Side-chain edits to a nanobody modelled against a sulfurtransferase

The starting design is a 118-residue nanobody (VHH) that lies across a helix and the neighbouring loops of a sulfurtransferase from Gammaproteobacteria incertae sedis. All structures here are computed rather than measured, so every effect on binding is a prediction.

Target sequence: MGNLLTGEKPLAFDHDGFMIDAAEWDEEIAEKIALLDGFNSLTPGQWRVIKCLRGEFQAHQMAPPIPAHVCFITHNEPHCLDTLFTSAKEAWRIAGLPNPGEEAQAYM

Starting nanobody sequence: QVQLQESGGGLVQAGGSLRLSCAASGTITSDTYMGWYRQAPGKEREFVATISYDGSTKYADSVKGRFTISRDNAKNTVYLQMNSLKPEDTAVYYCAVIDISKRGNIYWGQGTQVTVSS

Folding the sequences together gives this model.
Amino acid sequence: MGNLLTGEKPLAFDHDGFMIDAAEWDEEIAEKIALLDGFNSLTPGQWRVIKCLRGEFQAHQMAPPIPAHVCFITHNEPHCLDTLFTSAKEAWRIAGLPNPGEEAQAYM
Amino acid sequence: QVQLQESGGGLVQAGGSLRLSCAASGTITSDTYMGWYRQAPGKEREFVATISYDGSTKYADSVKGRFTISRDNAKNTVYLQMNSLKPEDTAVYYCAVIDISKRGNIYWGQGTQVTVSS
């Protein structure tokens, strides 16, 4: 109740570590998540992929983006999420995307 | 605000051990991670280890098996036990408190020097 009265909203993550409300994401939160997960600063190439993940999510009615498609349009090899972020799960977390669901997580 | 005080750094021979401590003043919630980062002269700060409120840990590959992070939630204190120290571990070690549930800065300590002589 108090945070809503001040216009501030707490950032929340689910049990699997995904951000619940993707609209609360910003680049400072992305750097926090990256730092917590063992990255230093994100490189420009990593940022391009992160922003593309978010752009695809927003453009496709909040459907989970397709990793190979994101890699293609950012001019990367099809497994670029593993290469750039260790895993698709890490890329998803840093991009602040919501939980893609149990079945999608199984292939991360 | 959270204030951090590191201690336990110093000079040690290669192969030796040190234990770093970092005490946090202020309120620490269950959404708070505590961690250790290090910066050698002329290099970027690098991740060493983090620990969640529940005790889940993550380590950099370069320290895995040699360093152990732990925390005492009653004292708001995080520890780094550093064994089998190598000259490449020489750095300023920084404690961090990271609350991903809130906007705002990451809280950093002032750093403690660790020097490992050959």

Numbering runs sequentially along each chain rather than by an antibody scheme. The nanobody's Y33, Y37, I98, I106 and W108 gather around the target's L35 and L36, while its F47 and K58 meet the target's G38 and D37. Its CDR3 loop reaches the target's L11, F13 and K32 and forms salt bridges from R103 to the target's E24 and D26. Each mutant is made from the working design, the best so far, and compared with it.

For the K102E mutant, predicted affinity falls sharply. K102, in CDR3, hydrogen bonds through its backbone to the target's K32, whereas with glutamate the complex cannot be placed reliably. Glutamate has the same backbone groups, so charge is the likelier cause: this part of the target includes E24 and other acidic residues that could repel it.

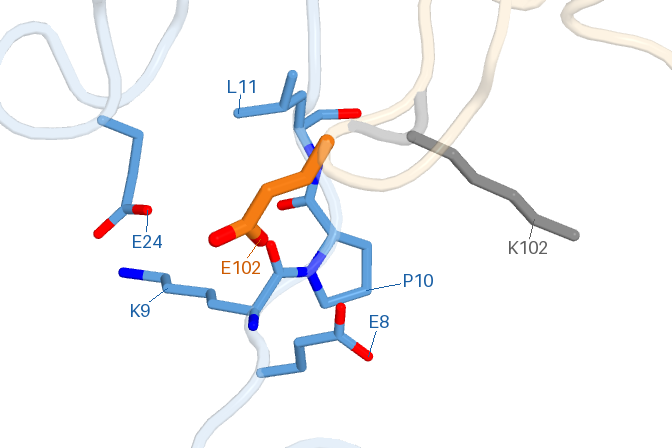
K102E laid onto the earlier pose near the target's K9, P10 and E24, with the old side chain gray, the new one orange and target residues blue. In every panel, a dashed line is a polar contact in that particular model; the description keeps to bonds found in a majority of the models.

The mutant combining Y33D and N105I is predicted to bind far less tightly. Y33, in CDR1, rests against the target's L36, and N105, in CDR3, only grazes the target's K32. No dependable pose emerges after the edits. A carboxylate beside leucine could be costly to bury, but the effects of the two edits cannot be separated.

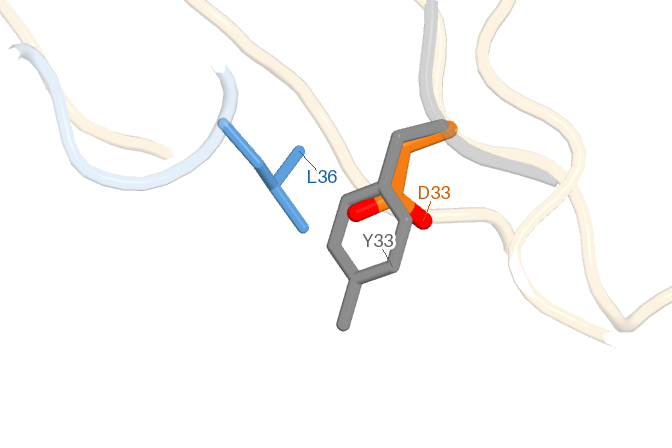
Y33D laid onto the earlier pose beside the target's L36.

I106V appears to enhance predicted affinity. At this CDR3 position isoleucine lies against the target's K32 and L35, while valine keeps only L35. The smaller branched side chain may fit more easily while still covering the leucine, although the contacts do not explain the gain. I106V enters the working design.

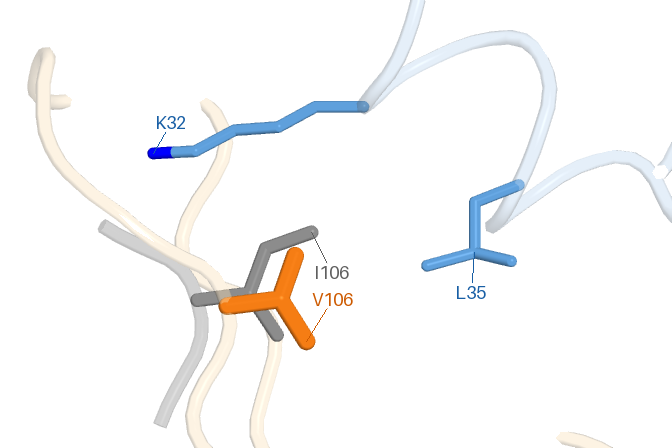
I106V with the target's K32 and L35.

Once G104S and N105G are made, the nanobody is expected to grip about as tightly as the working design. The backbone of G104, in CDR3, hydrogen bonds to the target's E28 and K32, whereas serine only brushes E28. Position 105 remains marginal. The nanobody's I98 gains contact with the target's K32 and L36, perhaps offsetting the lost bonds. Neither edit is kept.

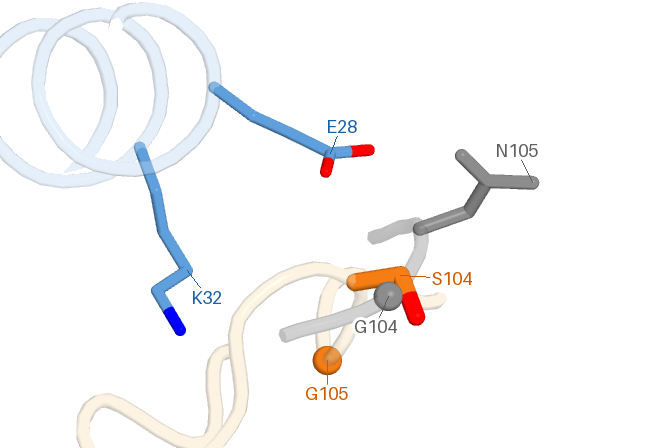
G104S and N105G with the target's E28 and K32.

For D31S, predicted affinity stays level. Neither aspartate nor serine at this CDR1 position makes lasting contact with the target, so the charge probably matters little in this pose. Nearby, the nanobody's I98 gains contact with the target's L36 as its T50 loses it. The edit is set aside.

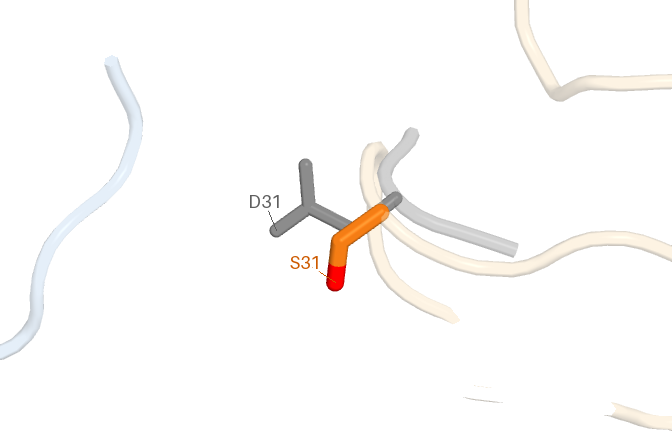
D31S, with no target residue close enough to be drawn.

The Y33G mutant is predicted to bind about as tightly as the working design. Removing the ring nearly abolishes this position's contact with the target's L36, and the nanobody's K58 loses its hydrogen bond to the target's D37 backbone. Neighbours seem to compensate: the nanobody's T50 bonds to the L36 backbone, and its I98 settles against the target's K32 and L36. Tyrosine is retained.

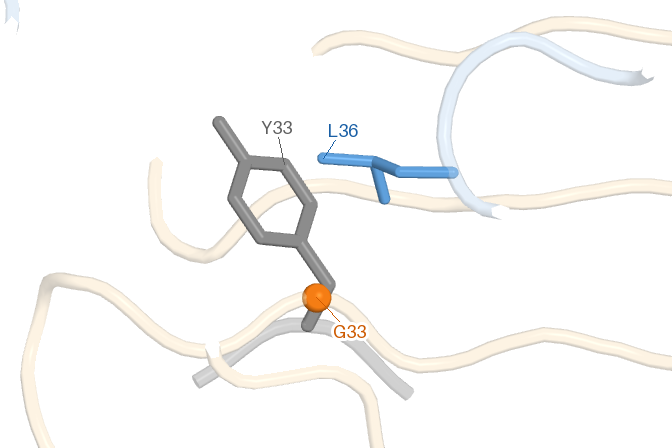
Y33G beside the target's L36.

G104K appears to diminish predicted affinity greatly. The glycine's backbone bonds to the target's E28 and K32 give way to a complex with no trustworthy placement. Although E28 might seem a partner for lysine, the new positive charge would also lie near the target's K32, which may make it hard to accommodate.

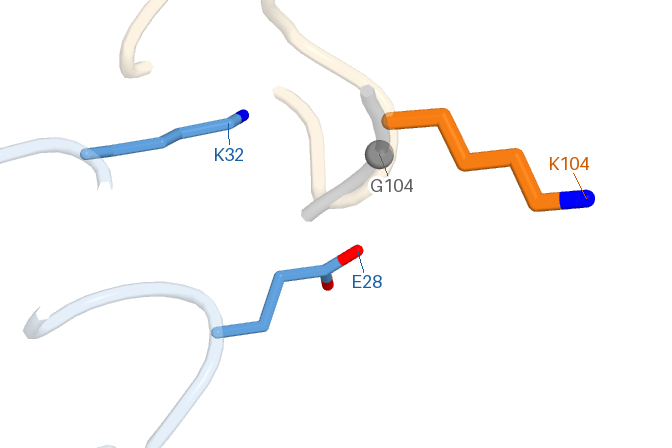
G104K laid onto the earlier pose near the target's E28 and K32.

With Y33T and G104P in place, the nanobody is expected to grip far more loosely. The original residues meet the target's L36 and its E28 and K32, respectively, but the mutant has no reliable pose. Proline lacks an amide hydrogen and restricts the backbone, so it could disrupt the bonding at 104. The threonine may contribute too.

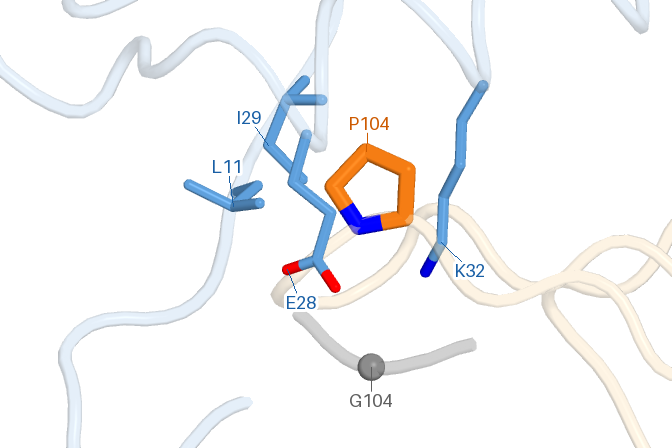
G104P laid onto the earlier pose near the target's E28, I29 and K32.

For the mutant carrying T57A and G104L, predicted affinity rises. Position 57, in CDR2, stays clear of the target with either residue. Leucine at 104 exchanges the glycine's hydrogen bonds for contacts with the target's A12, F13, K32 and I33, a largely nonpolar patch. The pose shifts: the nanobody's I100 leaves the target's L36 and forms a backbone bond with A12, its D31 reaches the target's L11, and its D99 loses a bond to K32. Filling the patch is a plausible source of the gain, though the leucine is not tested alone. Both edits are carried forward.

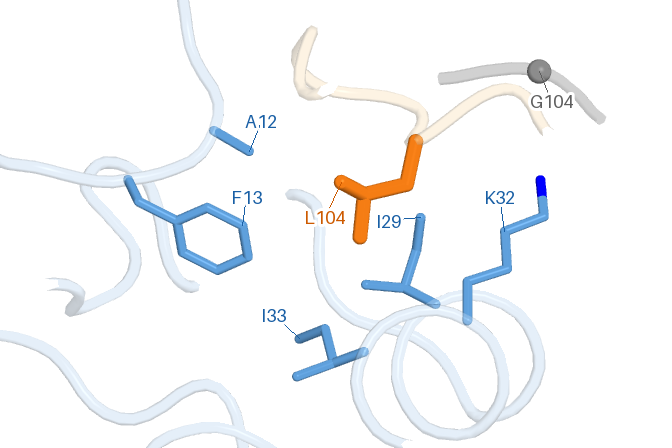
G104L with the target's A12, F13, I29, K32 and I33, with the old binder laid onto the new pose.

The mutant with I100V and L104R is predicted to bind much less tightly. Valine, in CDR3, still touches the target's F13 but lacks the backbone bond to A12. Arginine meets the target's I29 and K32, giving up A12, F13 and I33. As the pose shifts, the nanobody's K102 loses the target's P10, and its K58 forms a salt bridge with the target's D37 but approaches the like-charged R93. The result echoes G104K in suggesting that positive charge suits 104 poorly, although I100V may share responsibility.

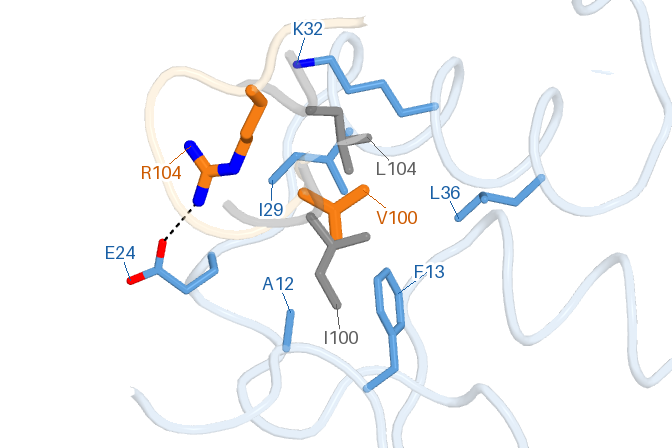
L104R and I100V near the target's A12, F13, I29 and K32, with the old binder laid onto the new pose.

N105P appears to improve predicted affinity. Neither residue holds a steady contact with the target, so the interface offers no direct explanation. Proline may stiffen CDR3 in a shape that presents the adjacent L104 well, lowering the cost of ordering the loop. The edit joins the working design.

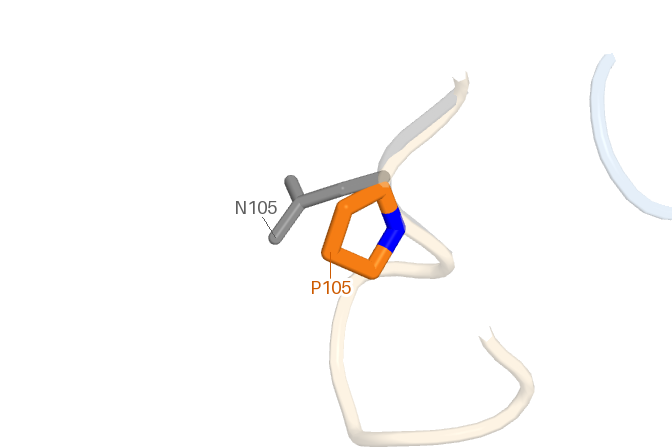
N105P, with no target residue near enough to be drawn.

Once K58E and I100W are made, the expected grip is far looser. K58, in CDR2, lies against the target's D37 and bonds to its backbone, whereas glutamate, possibly repelled, loses contact. Tryptophan keeps the target's F13 and reaches I33, L36, R93, G17 and D37, but in a different pose without the A12 bond. Either edit could be responsible, and a wider set of contacts at one residue need not improve the whole interface.

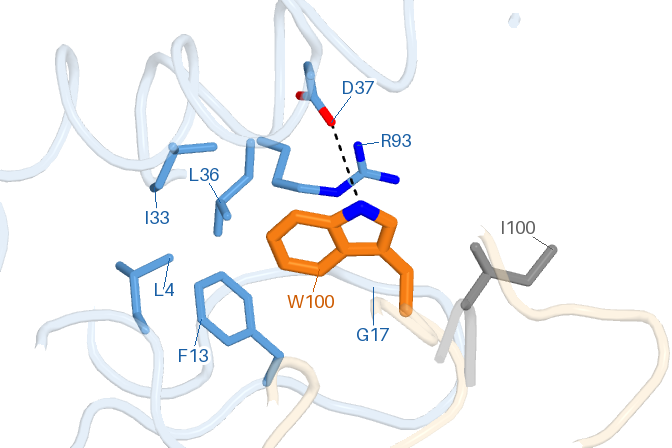
I100W among the target's F13, G17, I33, L36, D37 and R93, with the old binder laid onto the new pose.

For the combination of D31S and L104M, predicted affinity rises. Serine loosens the aspartate's contact with the target's L11. Methionine keeps the target's F13, K32 and I33, trades A12 for I29 and adds a backbone bond to K32, while the nanobody's F47 loses a bond to the target's N40. A flexible nonpolar chain may follow this patch better than leucine. D31S was neutral earlier, but in another pose, so its share remains open. Both edits are kept.

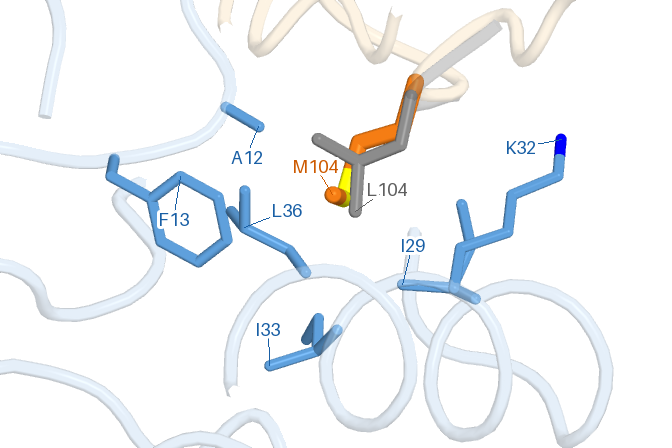
L104M with the target's A12, F13, I29, K32 and I33.

The S101D mutant is predicted to bind less tightly than the working design. Serine, in CDR3, sits against the target's K9, whereas aspartate loses that contact and merely skims L11. The nanobody's R103 also switches a salt bridge from the target's E28 to E24. No charge pair forms with K9, so the carboxylate may pay for shedding water without compensation.

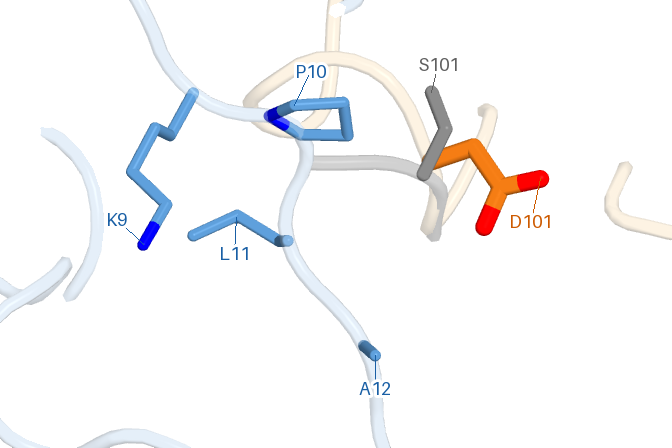
S101D near the target's K9, P10, L11 and A12.

Together, S52E and R103L appear to reduce predicted affinity greatly. Position 52, in CDR2, has no stable target contact before or after. R103 forms salt bridges with the target's D26 and E28, bonds to the E24 backbone and lies along I29. Leucine loses these and retains only the backbone bond to the target's K32. Losing the charge pairing is the most evident explanation, though S52E cannot be excluded.

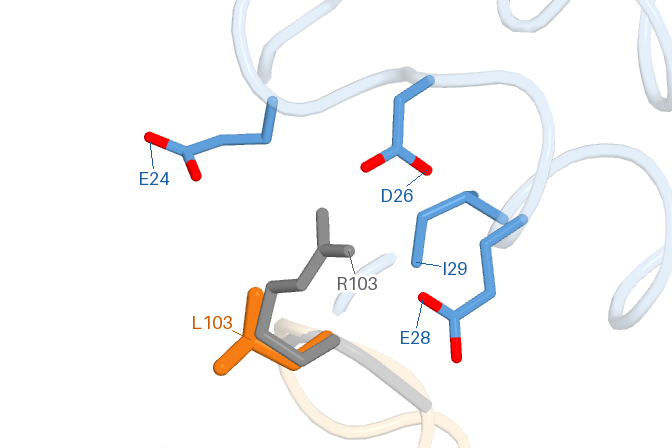
R103L near the target's E24, D26, E28 and I29.

Once S30E is made, the nanobody is expected to hold the target about as tightly as before. Serine, in CDR1, scarcely reaches the target's N3, and glutamate makes no lasting contact. The position is probably exposed enough for a charge to remain in water. The edit is not adopted.

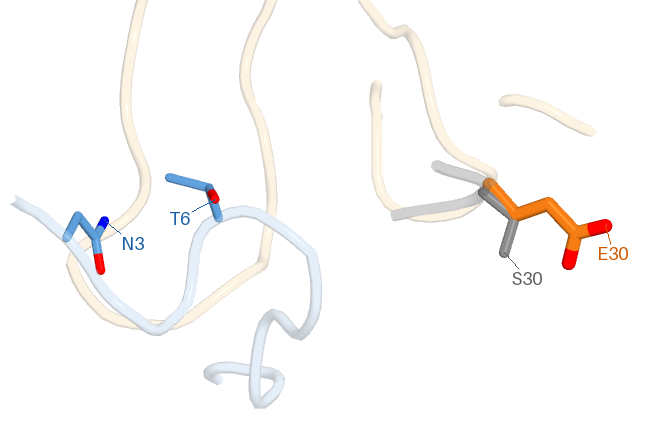
S30E near the target's N3 and T6.

For S52W, predicted affinity falls steeply. Neither side chain engages the target steadily, yet the nanobody's I100 loses the target's A12 and F13, and its S101 loses the target's K9. The bulky ring may disturb the seating of CDR3 indirectly. This result also leaves room for S52E to have contributed to the earlier loss.

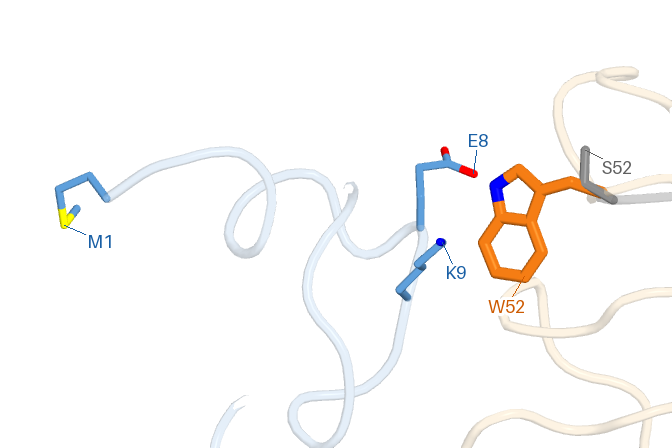
S52W near the target's M1, E8 and K9.

The Y33H mutant is predicted to bind far less tightly. Tyrosine covers the target's L36, whereas histidine makes no steady contact and the nanobody adopts a different pose. Since glycine was tolerated in an earlier design, lost bulk alone is an incomplete explanation. A more polar ring may be unwelcome here, or the revised interface may depend more on tyrosine.

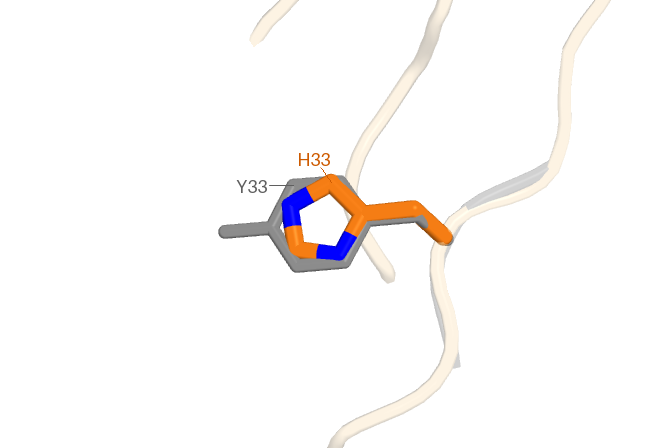
Y33H with the old binder laid onto the new pose and no target residue close enough to be drawn.

V106I appears to leave predicted affinity intact. Both residues now contact the target's K32 and L35, although with isoleucine the nanobody's M104 loses the target's I29. The earlier advantage of valine thus seems to depend on the surrounding loop and pose. Valine stays.

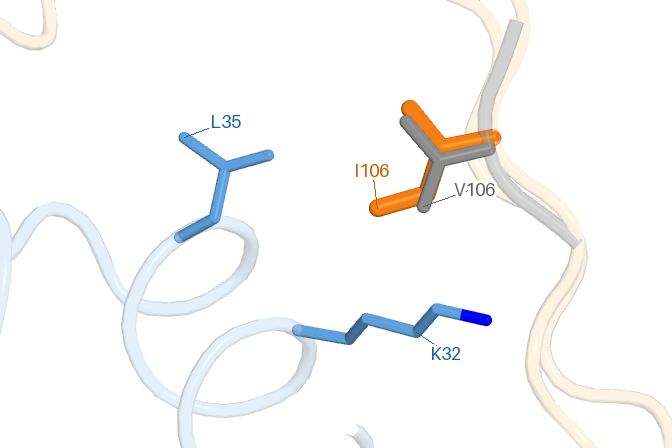
V106I with the target's K32 and L35.

The best design overall carries D31S, T57A, G104M, N105P and I106V. It is predicted to bind far more tightly than the starting nanobody, and its interface is modelled with confidence.

Final nanobody sequence: QVQLQESGGGLVQAGGSLRLSCAASGTITSSTYMGWYRQAPGKEREFVATISYDGSAKYADSVKGRFTISRDNAKNTVYLQMNSLKPEDTAVYYCAVIDISKRMPVYWGQGTQVTVSS

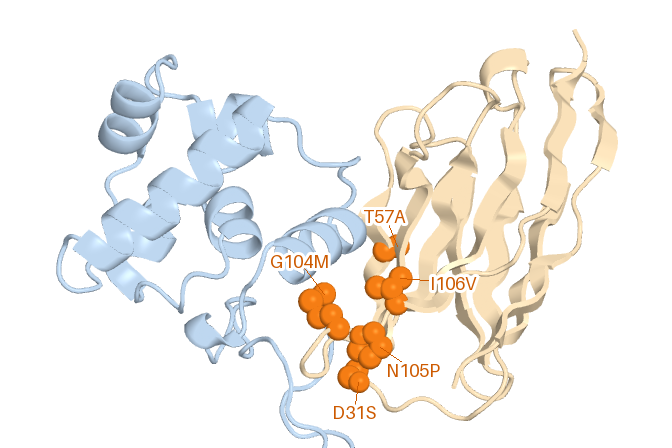
The final complex, with the target pale blue, the nanobody pale orange and side chains that differ from the start as orange spheres.

For this target, the predictions favor nonpolar coverage of the helix bordered by positive charge. The nanobody's Y33, Y37, I98, V106 and W108 cover the target's L35 and L36, with either valine or isoleucine serving at 106. The best designs place leucine or methionine at 104 against the target's F13, K32 and I33, beside a proline at 105. Isoleucine at 100 meets the target's F13 and bonds to the A12 backbone, and serine suits 101. The nanobody's K102 and R103 pair with the target's acidic E24, D26 and E28, while its K58 holds the D37 backbone.

The predictions disfavor acidic residues at nanobody positions 101 and 102, lysine at 104, histidine at 33 and tryptophan at 52, even though 52 makes no steady contact. Evidence from paired edits alone also argues, less firmly, against arginine or proline at 104, aspartate or threonine at 33, reversing the charge at 58, removing it at 103, and changing the size of the side chain at 100.